# Minibinder variants against 2-hydroxychromene-2-carboxylate isomerase

The target is 2-hydroxychromene-2-carboxylate isomerase from Alphaproteobacteria.

Target sequence: MPTPEKTIDYYYSTRSNFTYIGAARLNAMAKASGRRIVHRPILLSVVMPPIGGMPFGERPTMLRNYSMRDVLRCAEHLGVPLLREPIHHMGPFELPSGIVIAGQRAAARGEAGGVDELSLGVLQALWRDDLDIADKAVVAKLCRDAGFTKPDALIDEALSAGVQAELSRNCQEAIVRGVIGAPTYFVDDEPFYGQDRLDYVERALARR

Starting binder sequence: GKEKIEEFYKKYVAAHMLLKEKPKNEKELEYVKDVAKEGKALYEALKDELPDRVIKIIEYFIEKVEKLN

Structure prediction before any mutation:
């Protein structure tokens, strides 16, 4: 009886700065370990709704300010270029999330293209290049750069009911599995939350 | 228990995604409101037997739907 494939399950928002600064390292670890990354884009506001009833009106602002300072420190330390406030950091979720799912489906069908490279490209387009990842022309170029040969068809699939339903299922699975933020990596059903936990992901991958 | 919670999560996610896209018609708005009612019913049936995360999701979603009115 064949053993199920061992993967790295990867729950993340395609708009997450912490996901971005760790993404290239994750790709390298997956390649070195021989494990395939299973991309599961999610919507953080759905998976982790705001805690209601916070008594401190300024506390969410203070946490956001700390988080921004922290991500900038991490990016500087890692030598990863990061825009502080990309123009398009807010925007529609359907295309950037959907294109990763569509690319993953295309790879499963044996079509040309690298899903890991596409995912990294989407994150870079936002956080490094100040591009609109909801813009079809931008996304088409990212698909081509990642080796996909039919970007327009992939974009149509990304916006399809089927792919958007998979995005919904990713969110449901994230809640059930206890995902508390992005990025979250699973190795052998063990969760690691945050790119600053990638040293521990690497250790888990080495233990096989 | 666990099956009812997972079924609610599925409906909650679908309804919340409709809210993010803004409901396009009366049927989508009605579905969103129905899921909030189902959350209330689930909470009343199980109360403190529900995991804290489920309670927080229900409370959040009811409040979000009430703001649509």
């Amino acid at each position: 009886m064949p053993t199920p494939e061992k993967t790295i399950d990867y729950y993340y928002s395609t708009r997450s700065n912490f996901t971005y600064i760790g993404a290239a390292r994750l790709n390298a670890m997956a390649k070195a370990s021989g494990r395939r990354i299973v991309h599961r884009p999610i919507l953080l506001s759905v998976v982790m709704p705001p805690i209601g009833g916070m008594p401190f009106g300024e506390r969410p602002t203070m946490l956001r300010n700390y988080s921004m300072r922290d991500v900038l420190r991490c990016a500087e330390h890692l030598g990863v270029p990061l825009l502080r406030e990309p123009i398009h950091h807010m925007g529609p979720f359907e295309l950037p999330s959907g294109i990763v799912i569509a690319g993953q489906r295309a790879a499963a069908r044996g079509e040309a293209g690298g899903v890991d490279e596409l995912s990294l490209g989407v994150l870079q387009a936002l956080w490094r290049d100040d591009l609109d990842i909801a813009d079809k022309a931008v996304v088409a170029k990212l698909c081509r750069d990642a080796g996909f040969t039919k970007p327009d068809a992939l974009i149509d699939e990304a916006l399809s009911a089927g792919v958007q339903a998979e995005l919904s299922r990713n969110c449901q699975e994230a809640i059930v599995r206890g995902v508390i933020g992005a990025p979250t990596y699973f190795v052998d059903d063990e969760p690691f939350y945050g790119q600053d936990r990638l040293d521990y992901v690497e250790r888990a991958l080495a233990r096989r | 228990g666990k099956e009812k919670i997972e079924e609610f999560y599925k409906k909650y996610v679908a309804a919340h995604m409709l809210l993010k896209e803004k409901p396009k018609n009366e049927k989508e708005l009605e579905y969103v409101k129905d899921v909030a009612k189902e959350g209330k019913a689930l909470y009343e049936a199980l109360k403190d037997e529900l995991p804290d995360r489920v309670i927080k999701i229900i409370e959040y979603f009811i409040e979000k739907v009430e703001k649509l009115n």

All structures and binding changes described here are computed predictions, not laboratory measurements.

## Helices 1 and 3 around target Q172 and I175

Following Y9L and K10A, the target is predicted to be bound far better than by the starting sequence. On binder helix 1, Y9 lies against target I175 and V176, whereas L9 keeps only I175. K10 rests on target Q172, which A10 only grazes, and binder E6 gains a backbone hydrogen bond to that glutamine. Smaller side chains may let the helix settle closer. Both changes enter the parent sequence, the best design so far, from which each next mutant is made.

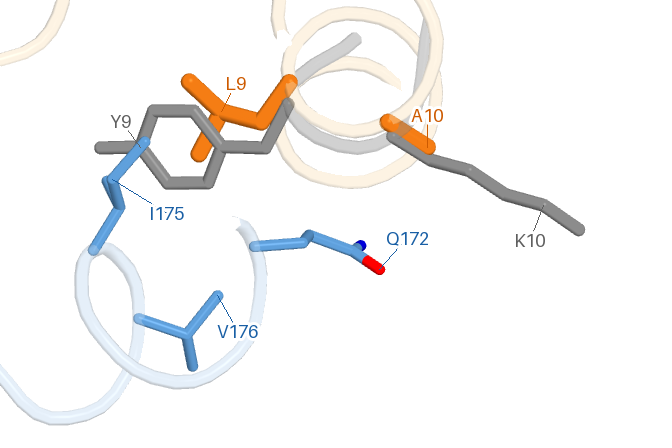
Y9L and K10A beside target Q172, I175 and V176, with old side chains gray, new ones orange and target residues blue. These views use one predicted model apiece and draw its polar contacts as dashes; the text goes by what most predictions agree on, which may be fewer bonds.

The mutant A14D with K56E is classified as affinity-reducing in the prediction. D14 skims target S168 as alanine does, and E56, on helix 3, retains the lysine's contact with target I51. Binder E6 loses its backbone hydrogen bond, but the contacts at the changed positions do not explain the decline.

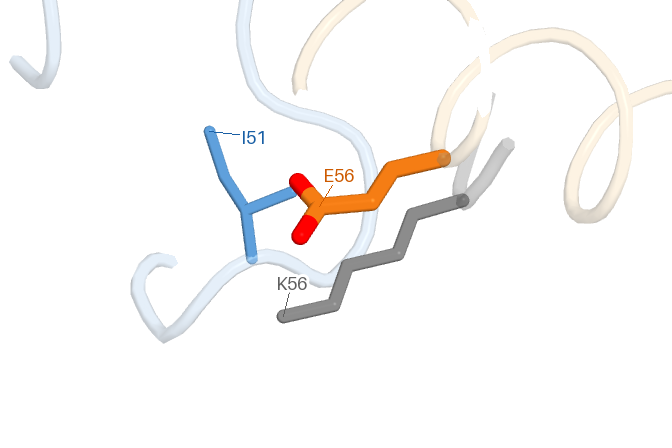
K56E beside target I51.

A14S with R53P, compared with the parent sequence, is predicted to reduce affinity. R53 on helix 3 hydrogen-bonds to the backbone of target V47 and V179; proline cannot donate such bonds and keeps only the contact with target I175. S14 makes no lasting contact, and binder L9 shifts from target I175 to Q172. The arginine plausibly ties two segments of the target to the binder.

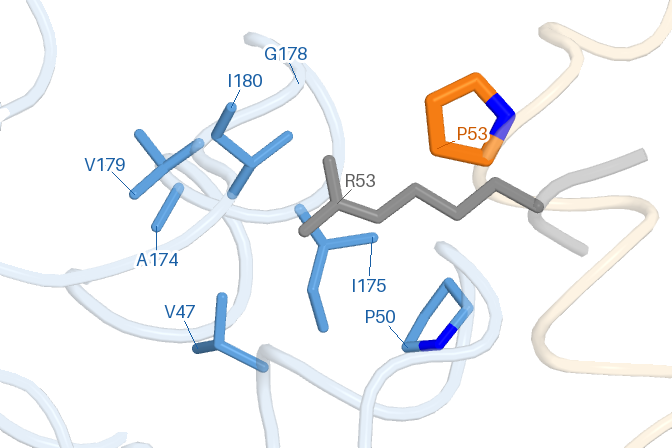
R53P among target V47, P50, I175 and V179.

A10I with V13I gives a worse predicted binder. I10 reaches target R169 and Q172, while I13 keeps the valine's partners, target V46, S168, C171 and Q172. However, binder E6 loses its backbone hydrogen bond, Y12 leaves target I175 and M17 leaves target S168, suggesting that the added bulk displaces helix 1.

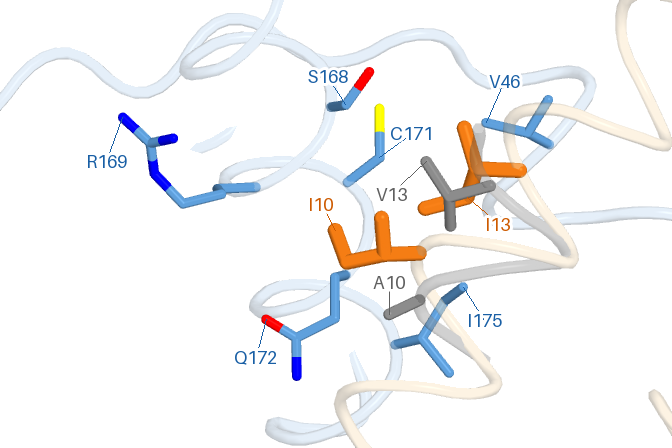
A10I and V13I against target V46, S168, R169 and Q172.

## Contacts along target L43 to I51

The binder is changed by R53Y and I57E, and a large impairment of binding is predicted. In the parent sequence, R53 bonds to the target backbone and I57 sits against target P49 and I175. The mutant cannot be placed reliably, so its contacts are unknown. Losing the arginine and bringing a charge to a nonpolar patch could both contribute.

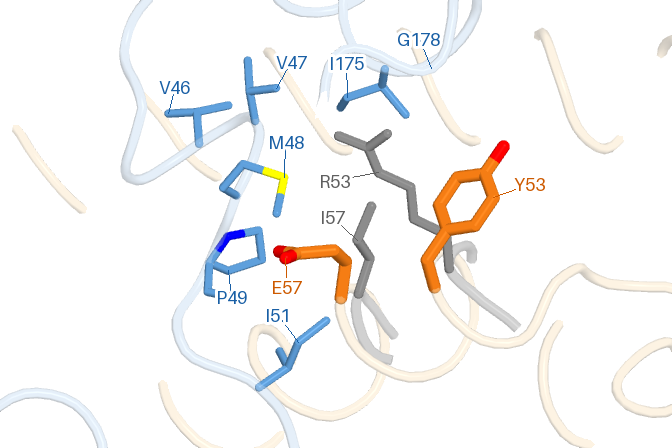
R53Y and I57E, overlaid on the parent's pose, near target V47, P49 and I175.

The binder with H16F and R53E is a far weaker predicted hit than the parent sequence. The parent's H16, on helix 1, lies against target V46, but this mutant too has no dependable placement. Glutamate cannot donate hydrogen bonds to backbone carbonyls as arginine can, a likely cost that cannot be separated from the effect of F16.

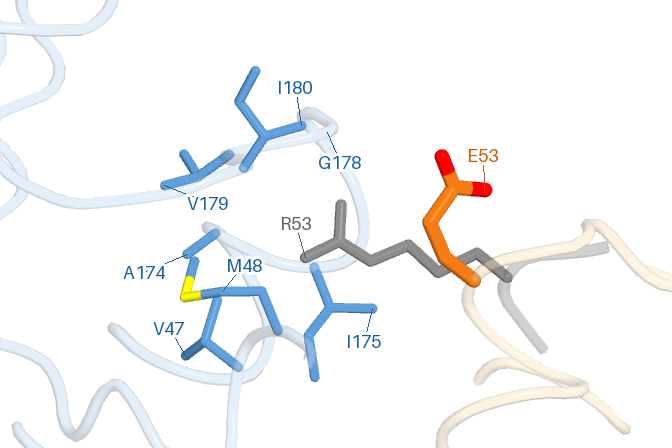
R53E near target V47, I175 and V179.

Following A14E and R53E, the target is expected to be bound far worse than by the parent sequence. E14 finds no stable partner, and E53 merely brushes target P50, without the arginine's hydrogen bonds. Binder K56 and Y60 lose target I51 and P50, respectively, consistent with R53 helping to position helix 3 along this loop.

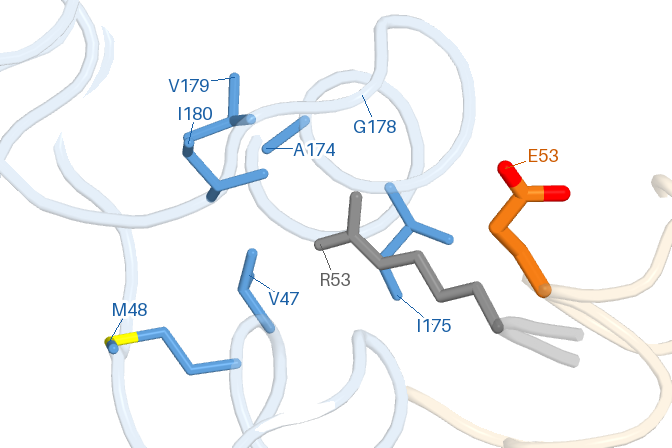
R53E with target V47, M48, G178 and V179.

The mutant K20R with Y60K is classed as strongly reducing predicted affinity. On helix 1, R20 keeps the lysine's hydrogen bond to target S45 and contact with F93, but loses target L43. On helix 3, Y60 covers target P49 and P50, whereas K60 reaches only P50; binder K56 also leaves target I51. A flat aromatic ring probably suits these prolines better than a flexible, charged chain.

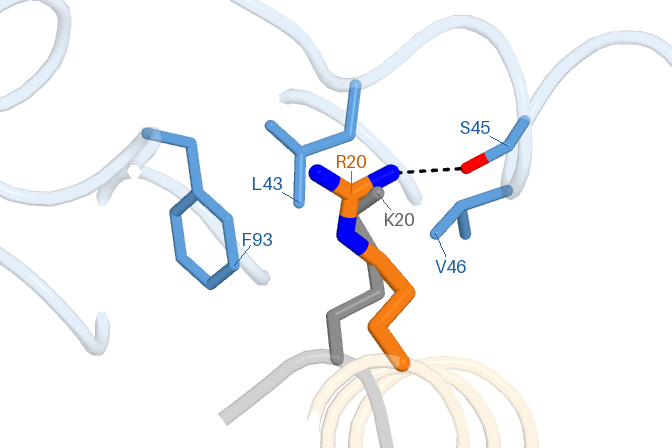
K20R beside target L43, S45 and F93.

## The target's S168 helix, F93 patch and proline loop

A14D with K20I, compared with the parent sequence, is predicted to enhance affinity. D14 hydrogen-bonds to target S168, which alanine hardly reaches. I20 gives up target L43 and S45 but offers a nonpolar side chain to target F93. A14D also appears in the unfavorable mutant with K56E, where this bond is absent, so any benefit seems to depend on context. Both changes are carried forward.

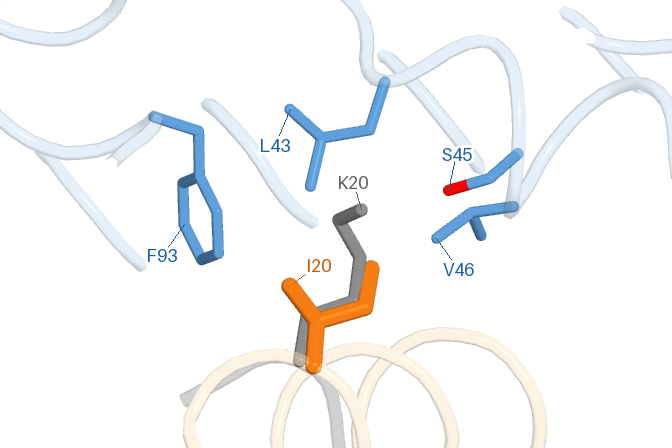
K20I beside target L43, S45 and F93.

D14A with Y60I makes a worse binder in the prediction. Restoring alanine removes the hydrogen bond to target S168. I60 still meets target P49 and P50, though with a smaller side chain than tyrosine. Either difference could account for the decline.

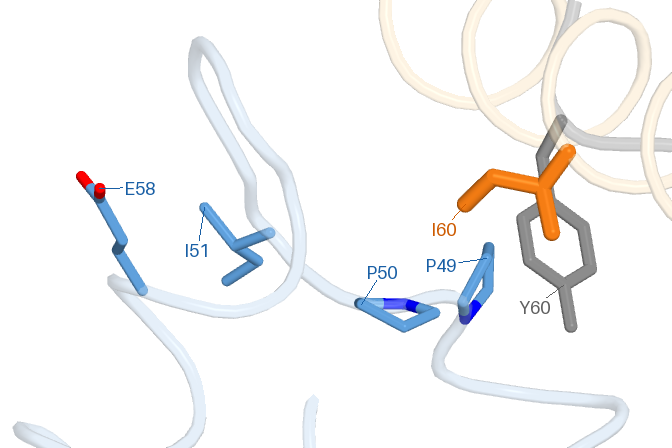
Y60I near target P49, P50 and I51.

The binder is changed by K56R and Y60L, and the computed result is impaired binding. Position 56 moves from target I51 to P50, while L60 holds target P49 but loses P50. Binder R53 gains a contact with target I51. This rearrangement apparently does not replace a tyrosine spanning both prolines.

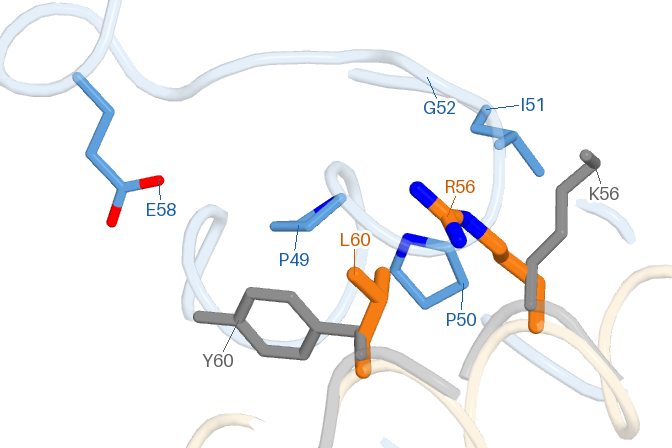
K56R and Y60L along target P49, P50 and I51.

The binder with V13T and E21K is a stronger predicted hit than the parent sequence. Threonine, close to valine in size, stays against target V46, C171 and Q172 and adds hydrogen bonds to target R169 and to S168, including its backbone. At position 21 of helix 1, lysine keeps the contact with target F93 and rests on target E94, probably relieving the repulsion between two glutamates.

Nearby, binder A10 and D14 gain backbone hydrogen bonds to target R169 and S168, respectively, and D14 forms a salt bridge with target R169. The polar network and the charge reversal may each contribute, and both changes join the parent sequence.

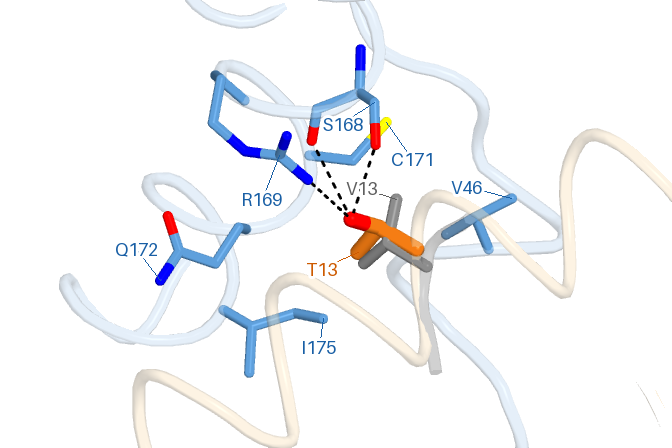
V13T among target V46, S168, R169, C171 and Q172.

## Helix 1 from position 6 to 17, with helix 3

Following E6K and R53I, the target is predicted to be bound far worse than by the parent sequence. K6 keeps the backbone hydrogen bond to target Q172 but loses the glutamate's contact with target V176. I53 has no persistent contact, whereas arginine engages target V47, I51, I175 and V179. Binder A10 and D14 also lose their bonds to target R169, so the disturbance appears to spread across the interface.

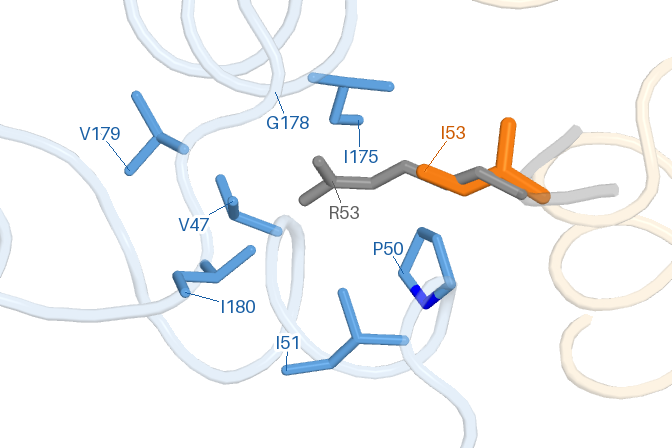
R53I near target V47, I51, I175 and V179.

The mutant Y12K with Y60I is classified, by prediction, as strongly affinity-reducing. In the parent sequence, Y12 lies against target V46 and I175 and hydrogen-bonds to the V46 backbone, while Y60 covers the target's proline pair. No reliable arrangement emerges for the mutant, perhaps because both helices lose an aromatic contact at once.

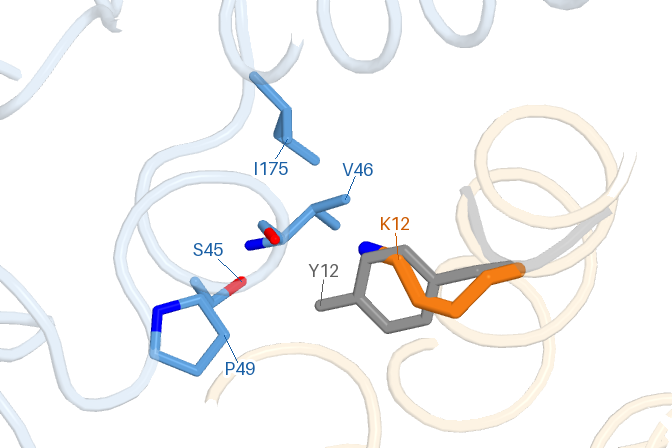
Y12K, overlaid on the parent's pose, near target V46, P49 and I175.

L9V with M17L, relative to the parent sequence, is predicted to reduce affinity. V9 keeps target I175 and adds Q172. L17 retains target L43, F93 and S168 but exchanges L167 for V46. Binder E6 and A10 lose their backbone hydrogen bonds, and E6 leaves target V176. The shorter side chains may seat helix 1 differently.

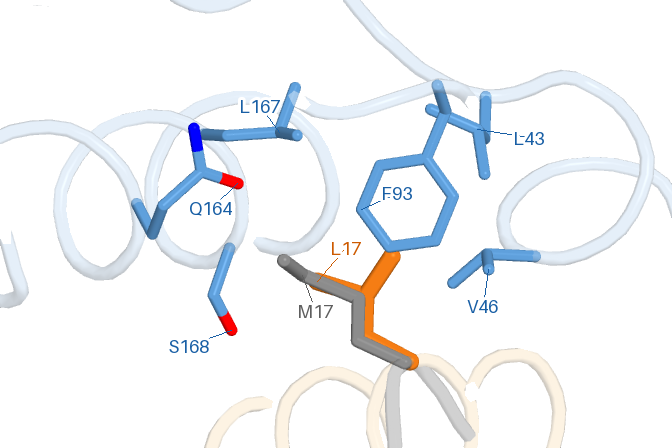
M17L among target L43, V46, F93, L167 and S168.

## The complete interface

The best design overall carries Y9L, K10A, V13T, A14D, K20I and E21K, and is predicted to bind far better than the start.

Final binder sequence: GKEKIEEFLAKYTDAHMLLIKKPKNEKELEYVKDVAKEGKALYEALKDELPDRVIKIIEYFIEKVEKLN

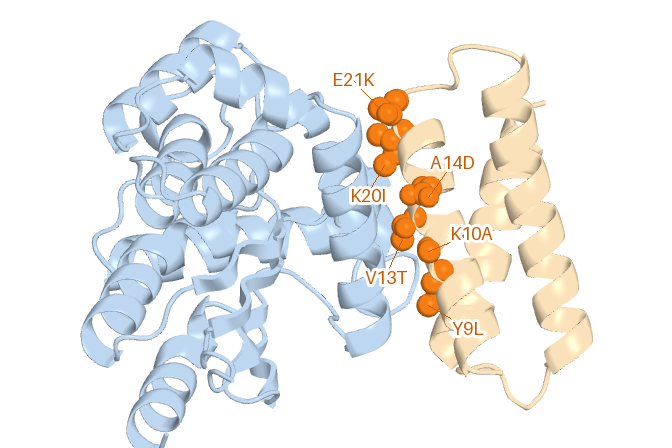
The final complex, with the target pale blue, the binder pale orange and side chains that differ from the start as orange spheres.

Every mutant combines two changes, so preferences at single positions are inferences. On binder helix 1, the predictions favor leucine at 9 against target I175, a small residue at 10, and tyrosine at 12 to reach the target V46 backbone. They favor a compact hydroxyl side chain at 13 and aspartate at 14 facing target S168 and R169. Around target F93, they favor methionine at 17 and a nonpolar residue at 20, with a positive charge at 21 beside target E94.

On binder helix 3, they favor arginine at 53 to bond the backbone of target V47 and V179, a nonpolar residue at 57, and tyrosine at 60 across target P49 and P50. Every mutant replacing R53 or Y60 is predicted to bind worse, making these the clearest changes to avoid. Added bulk at binder positions 10 and 13, and acidic residues at 21, 56 or 57, are disfavored on thinner evidence.